A tyrosine stands out from an exposed β-strand of the target, a sequence from regulator of telomere elongation helicase 1-like (Euteleostomi). The starting design, an 86-residue minibinder, lays a helix against this ring and pairs a strand of its own with the strand that bears it. All structures and outcomes here come from prediction, and no affinity has been measured.

Target: MGGAELFPDRPMSSWGTAATDGDTPTYYTDIPKIIYASRTHSQLTQVISELKNTSYRPKMCVLGSREQLCINQEVMRHESNHVKVHMCRAKVSSRSCVFYNNVDEKSTDKEIMNSILDVEDLVKTGKKQRVCPYYLSRTLKQHADVIFMPYNYLLDPK

Starting binder: GESRKEFKKKLAKFLIKVAKRESEKSGSSSINFVVVYSDDPEILRKVLPKLRKILKEEDPEKRKEEFRKLEEEMQKSGDVEFEVAQ

This is the structural model for those sequences.
Amino acid sequence: MGGAELFPDRPMSSWGTAATDGDTPTYYTDIPKIIYASRTHSQLTQVISELKNTSYRPKMCVLGSREQLCINQEVMRHESNHVKVHMCRAKVSSRSCVFYNNVDEKSTDKEIMNSILDVEDLVKTGKKQRVCPYYLSRTLKQHADVIFMPYNYLLDPK
Amino acid sequence: GESRKEFKKKLAKFLIKVAKRESEKSGSSSINFVVVYSDDPEILRKVLPKLRKILKEEDPEKRKEEFRKLEEEMQKSGDVEFEVAQ
């Protein structure tokens, strides 16, 4: 359950923890975690824009669906979201998605880690750096000071 | 170290202010909230089921009261600084 699969579209037995495996430099500290939840991604984009206008530069991530974030055209050419999810999982499992395969390298890039990125920014960054925005965001979650998400992500206990 | 904790407290206050403003604009259709909690997964495990119940409540006044009750409960326990803005 570690790694880059935190908060997949399918339910998980645990969420919200930054200390889920032993090979990530993650540990429990007395430093608070912050979740900002809203009904829509539009509201998240608004608060992220306001954050950009402050001097605060936290490590952050915004969670989104594969439909919002996937840049792999072999996946995205299908209209059905459940087909997209199935294809994505298959390509990840077989390591045939070049964008997913770049996530580990790019998730330690300091410019990416220190950027304030909404959903649109993630997609643009993913296209430019050839990295999966969906899994990049989930890897960034591990080190995030604040996680932005639609509140429905909290409703699914799995 | 200590300045990182202070930074996250200031960040949380800013985000709570934004969430409160956005929630006040339009009651039930504008659900915005902030959860601030320790990195202890046990705290999140206690809070999440309660949040899920509150979020399923469709009456905005009942939901607002339930958020207030949850915040008070967490503060009394002393386990975590838990703040919810709605």

Each round makes replacements in the incumbent, the best binder so far.

## Round 1: positions 8, 30 and 38

The binder with K8I+S30A+S38P is predicted to outbind the starting design. In the first helix, K8 forms a salt bridge with target D145 and a hydrogen bond to the backbone of target P32. I8 gives up both but reaches target I34, as binder L15 now does too. In the loops, A30 loses a hydrogen bond to target Q43, and P38 only grazes the target. Better nonpolar packing may outweigh the polar losses, though no single replacement can be credited. All three enter the incumbent.

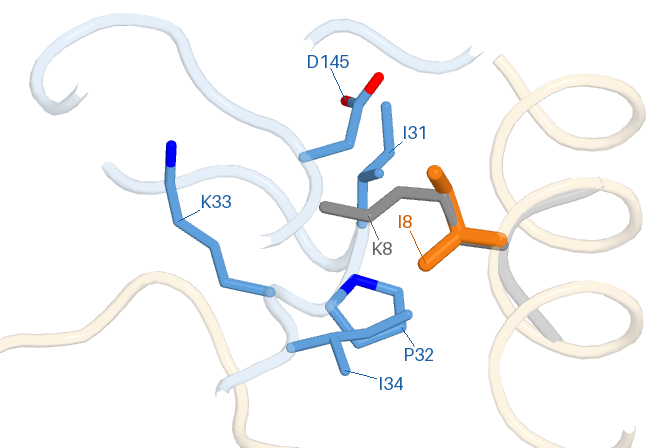
K8I beside target P32, I34 and D145, with the old side chain gray, the new one orange and target residues blue. The close-ups each come from a single predicted structure, whose polar contacts are dashed; only those that persist from model to model count as bonds in the text.

## Round 2: positions 10 and 32

Consider K10E+N32H, which is expected to leave binding about the same. Helix position 10 only brushes target Y56 with either charge. On the binder strand, H32 improves on the asparagine's glancing contacts, hydrogen bonding to the prominent tyrosine, target Y36, and resting against target S38 and Q43. Binder L15 loses target F148, perhaps cancelling the gain. The incumbent stays.

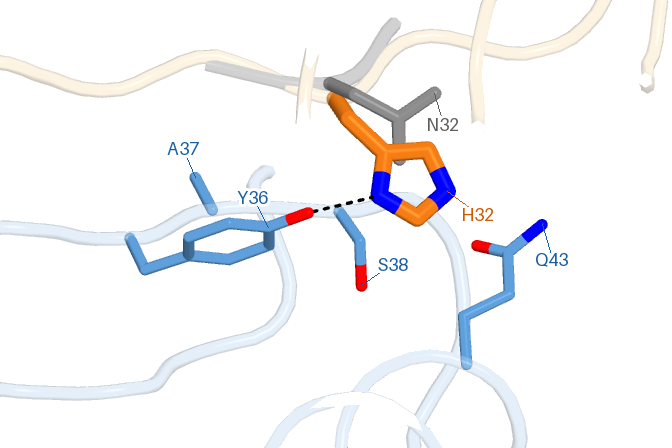
N32H with target Y36, S38 and Q43.

## Round 3: positions 11, 32 and 44

Introduce L11R+N32F+L44S and what you get is a steep decline in predicted binding. L11 nestles among target I34, Y56 and P58, whereas R11 keeps only Y56, and the binder shifts. F32 meets target S38 and Q43, while S44 contributes little. A charge in a nonpolar hollow is the likeliest culprit, and the set is discarded.

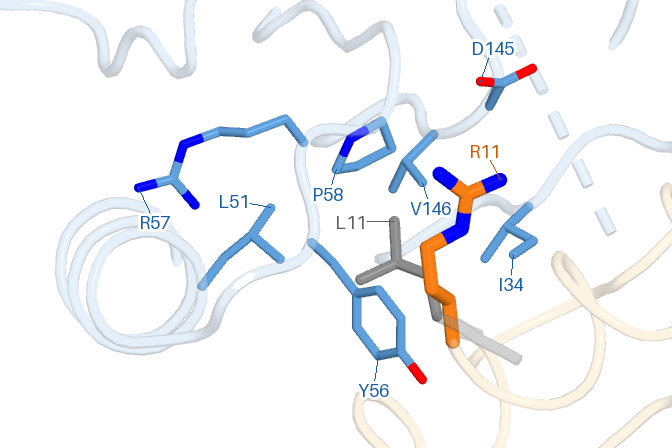
L11R among target I34, Y56 and P58.

## Round 4: positions 35 and 48

Consider V35L+L48R. Relative to the incumbent, the computed affinity is raised. L35 preserves the valine's backbone pairing with target I35 and adds side-chain packing there. In the second helix, L48 scarcely reaches target L154. The longer R48 lies along target L154, L155 and P157 and hydrogen bonds to the L154 backbone, taking over from binder R52. Binder N32 also gains a hydrogen bond to target Y36, and binder L44 meets target I35. Extra reach plausibly helps at both positions, and the pair joins the incumbent.

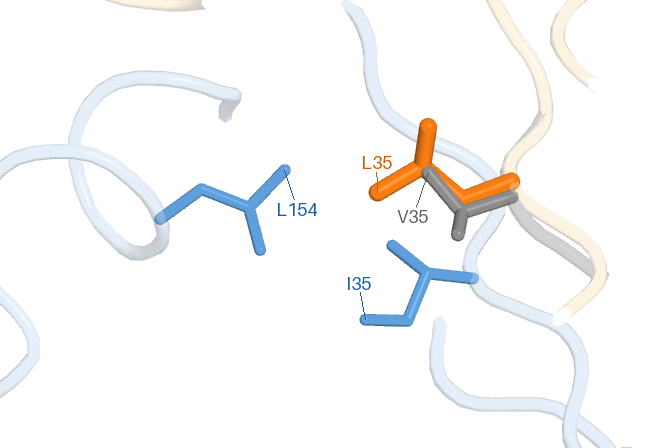
V35L near target I35 and L154.

## Round 5: positions 32, 33 and 44

Where N32I+F33L+L44F is made, modelled affinity falls sharply. I32 cannot hydrogen bond to target Y36, while F44 keeps the leucine's contact with target I35. F33 pairs with the backbone of target A37 and packs against target Y151 and L154, but L33 pairs with target I35 instead. The strand has slipped out of register, which probably explains the loss. Nothing is kept.

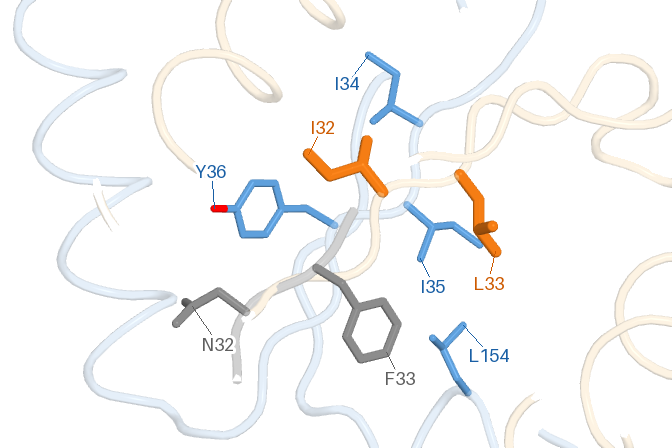
F33L and N32I near target I35, Y36 and L154, with the old binder laid onto the new pose.

## Round 6: positions 33 and 41

The F33L+P41K variant looks like a much weaker binder than the incumbent in the prediction. L33 stays in register but no longer packs on target A37 or L154, and binder I31 loses its backbone pairing with target R39. Position 41, in the second helix, makes no lasting contact either way. Leucine seems too small to replace the ring, although losing the proline may also matter. Both are dropped.

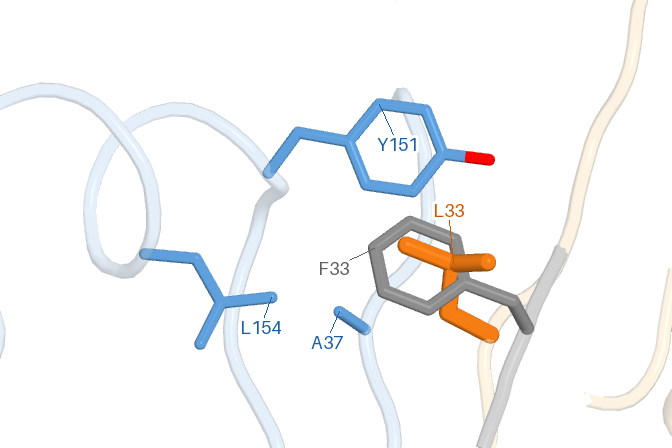
F33L against target A37, Y151 and L154.

## Round 7: positions 10, 44 and 52

The binder with K10R+L44F+R52K is predicted to underperform the incumbent. R10 gains a hydrogen bond to target Y56, and F44 adds contacts with target F7 and L154. However, K52 lacks the arginine's hydrogen bond to the backbone of target L155, and binder N32 loses its bond to target Y36. The new contacts apparently fail to compensate, so the incumbent stands.

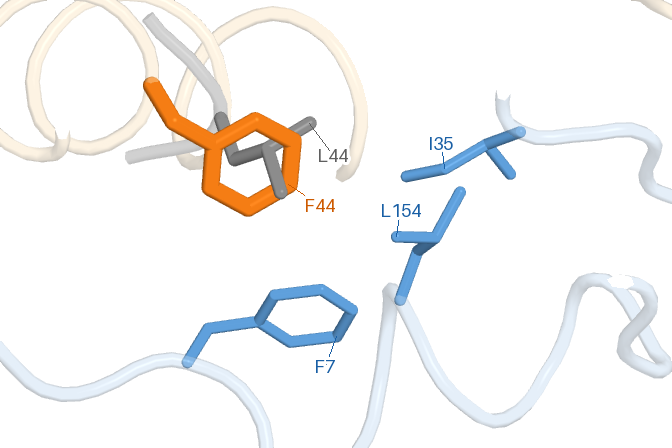
L44F with target F7, I35 and L154.

## Round 8: positions 7 and 44

Consider F7W+L44F, which is expected to worsen binding. In the first helix, W7 keeps target Y56 and P58 and adds target R57, while F44 again reaches target F7. Yet binder L11 leaves target V146, and binder N32 leaves target Y36. The larger rings may unsettle existing packing, and neither is retained.

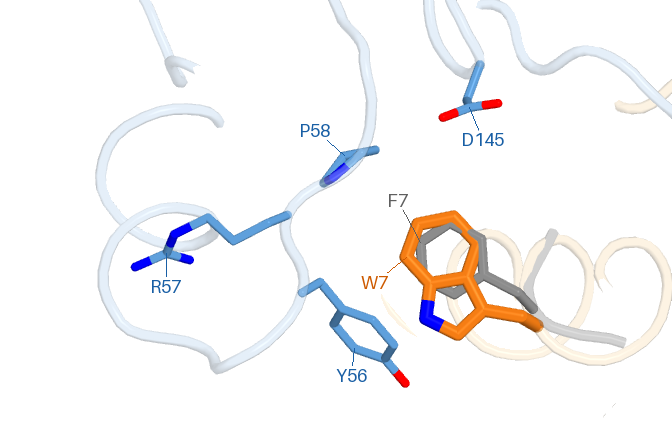
F7W beside target Y56, R57 and P58.

## Round 9: positions 7 and 39

Introduce F7W+D39V and the result is a large drop in computed binding. W7 now adds target D145 to the phenylalanine's contacts. In the loop after the binder strand, V39 trades the aspartate's salt bridge with target K33 for contact with target Y27. At the strand's other end, binder I31 loses target R39 and Y151. The charge pair may help hold the strand down. The incumbent remains.

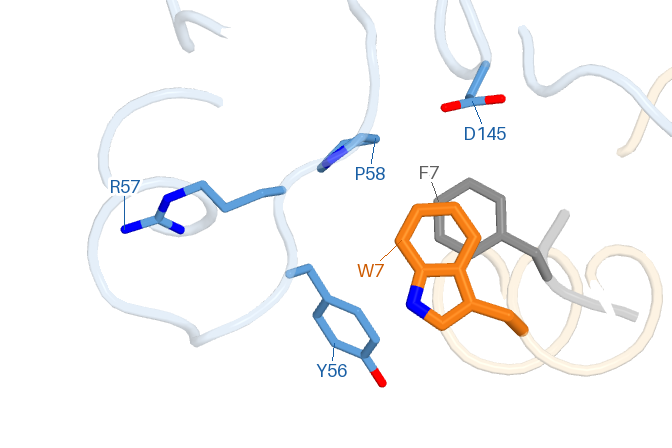
F7W near target Y56, P58 and D145.

## Round 10: positions 41 and 44

Consider P41K+L44F. Relative to the incumbent, predicted affinity is greatly lowered. K41 just brushes target D9, F44 adds target L154, and binder N32 parts from target Y36. These modest changes do not explain so large a loss, and the pair is set aside.

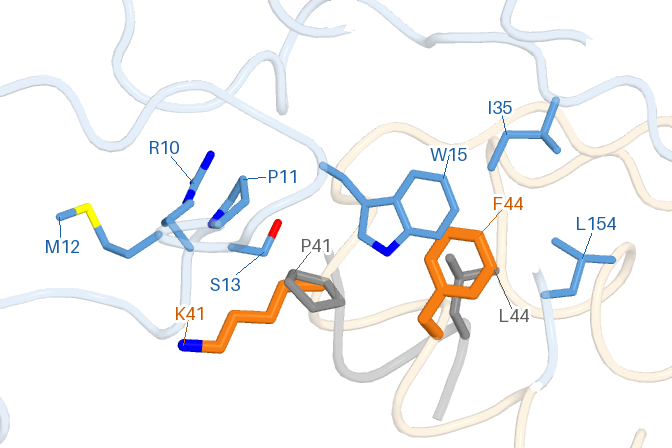
L44F and P41K near target W15, I35 and L154.

## Round 11: positions 37, 38 and 48

Where Y37D+P38I+R48L is made, modelled affinity slips a long way. D37 retains backbone pairing with target K33 but loses the ring's packing on target K33 and I35. I38 reaches both, along with target W15, while L48 surrenders the arginine's hydrogen bond and most of its packing. The losses probably dominate, and none is adopted.

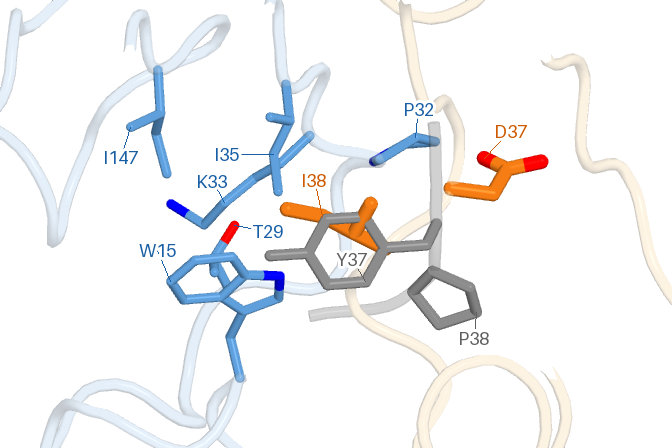
Y37D and P38I with target W15, P32, K33 and I35.

## Round 12: positions 32, 36 and 39

The N32I+V36L+D39V variant looks, by computation, like a far poorer binder than the incumbent. I32 forfeits the hydrogen bond to target Y36, L36 loosens the valine's contact with target P32, and V39 abandons target K33. The binder shifts, perhaps because polar anchors vanish at both ends of its strand. The incumbent is unchanged.

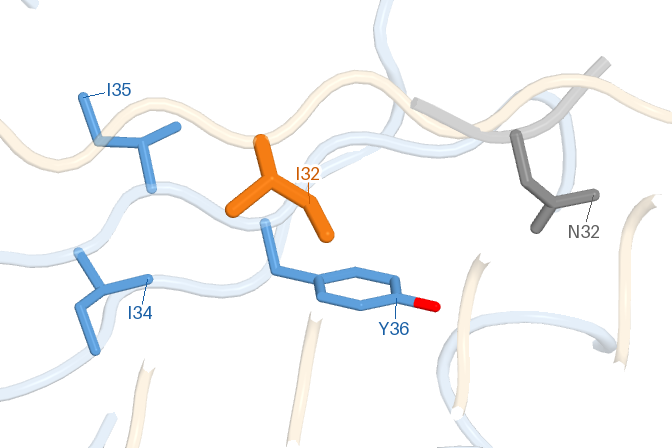
N32I near target I34, I35 and Y36, with the old binder laid onto the new pose.

## Round 13: positions 33 and 52

The binder with F33L+R52K is expected to underperform the incumbent. L33 again loses packing on target A37 and L154, and binder I31 again unpairs from target R39. K52 touches target L155 without hydrogen bonding to it. The recurring pattern suggests that the ring supports the neighboring backbone pairing. Neither replacement goes forward.

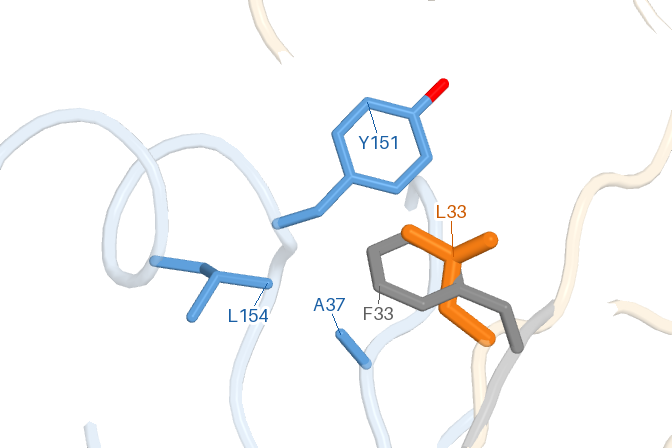
F33L beside target A37, Y151 and L154.

## Round 14: positions 21, 32 and 37

Consider R21I+N32E+Y37Q, which is predicted to worsen binding greatly. In the first helix, I21 loses the arginine's salt bridge with target E50. Q37 keeps its backbone pairing but sheds the tyrosine's packing on target K33 and I35. E32 still hydrogen bonds to target Y36, so that bond alone appears insufficient. All three are dropped.

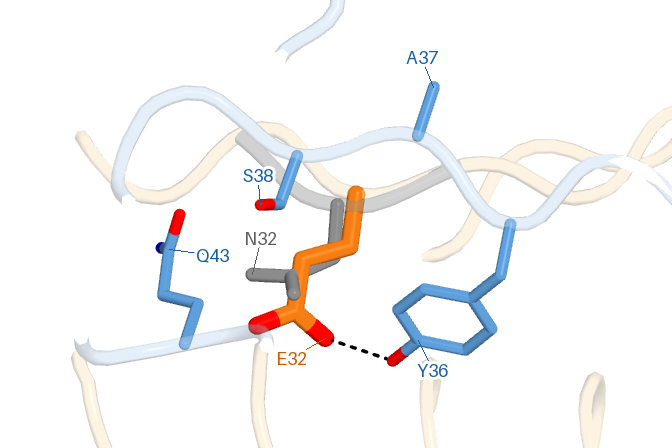
N32E with target Y36 and S38, with the old binder laid onto the new pose.

## Round 15: positions 33 and 39

Introduce F33L+D39A and what follows is a severe decline in modelled binding. L33 keeps only its backbone pairing with target A37, and A39 touches target K33 without a salt bridge. Binder I31 and N32 lose their bonds to target R39 and Y36, suggesting a strand weakened at both ends. The incumbent holds.

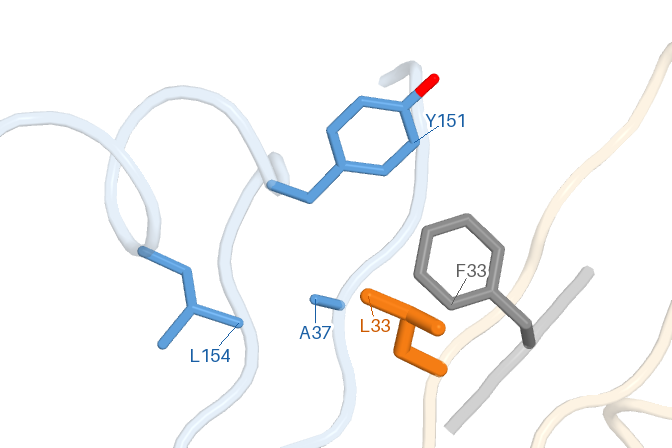
F33L near target A37, Y151 and L154.

## What the target asks of a binder

The best design is the round 4 binder, carrying K8I+S30A+V35L+S38P+L48R. It is predicted to bind far better than the start, with a confidently modelled interface.

Final binder: GESRKEFIKKLAKFLIKVAKRESEKSGSSAINFVLVYPDDPEILRKVRPKLRKILKEEDPEKRKEEFRKLEEEMQKSGDVEFEVAQ

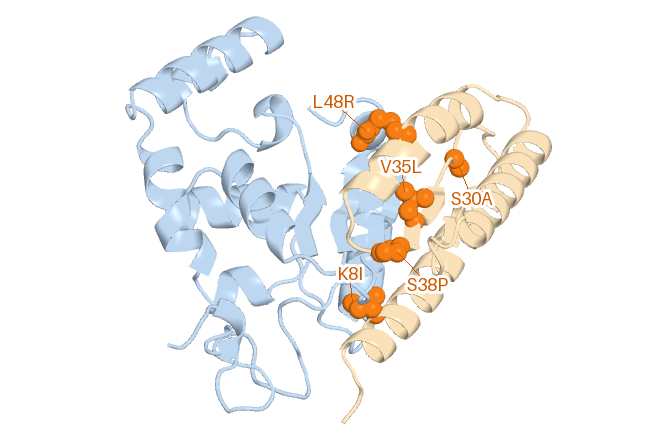
The final complex, with the target pale blue, the binder pale orange and side chains that differ from the start as orange spheres.

The predictions favor a nonpolar face on the first helix. Binder F7, I8, L11, F14 and L15 cover the surface around target I34, Y56 and V146, bordered by salt bridges from binder R4, K5 and R21.

They also favor a strand held in register by backbone bonds at binder positions 31, 33, 35 and 37, with aromatic rings at 33 and 37, leucine at 35, a hydrogen-bonding side chain at 32, and aspartate at 39 facing target K33. In the second helix, arginines at 48 and 52 suit the backbone of target L154 and L155.

Since replacements came in groups, the cautions are inferences. The predictions argue against a charge at binder position 11, smaller side chains at 33 or 37, loss of the acid at 39, lysine at 41 or 52, and bulkier rings at 7 or 44, even where those rings add contacts.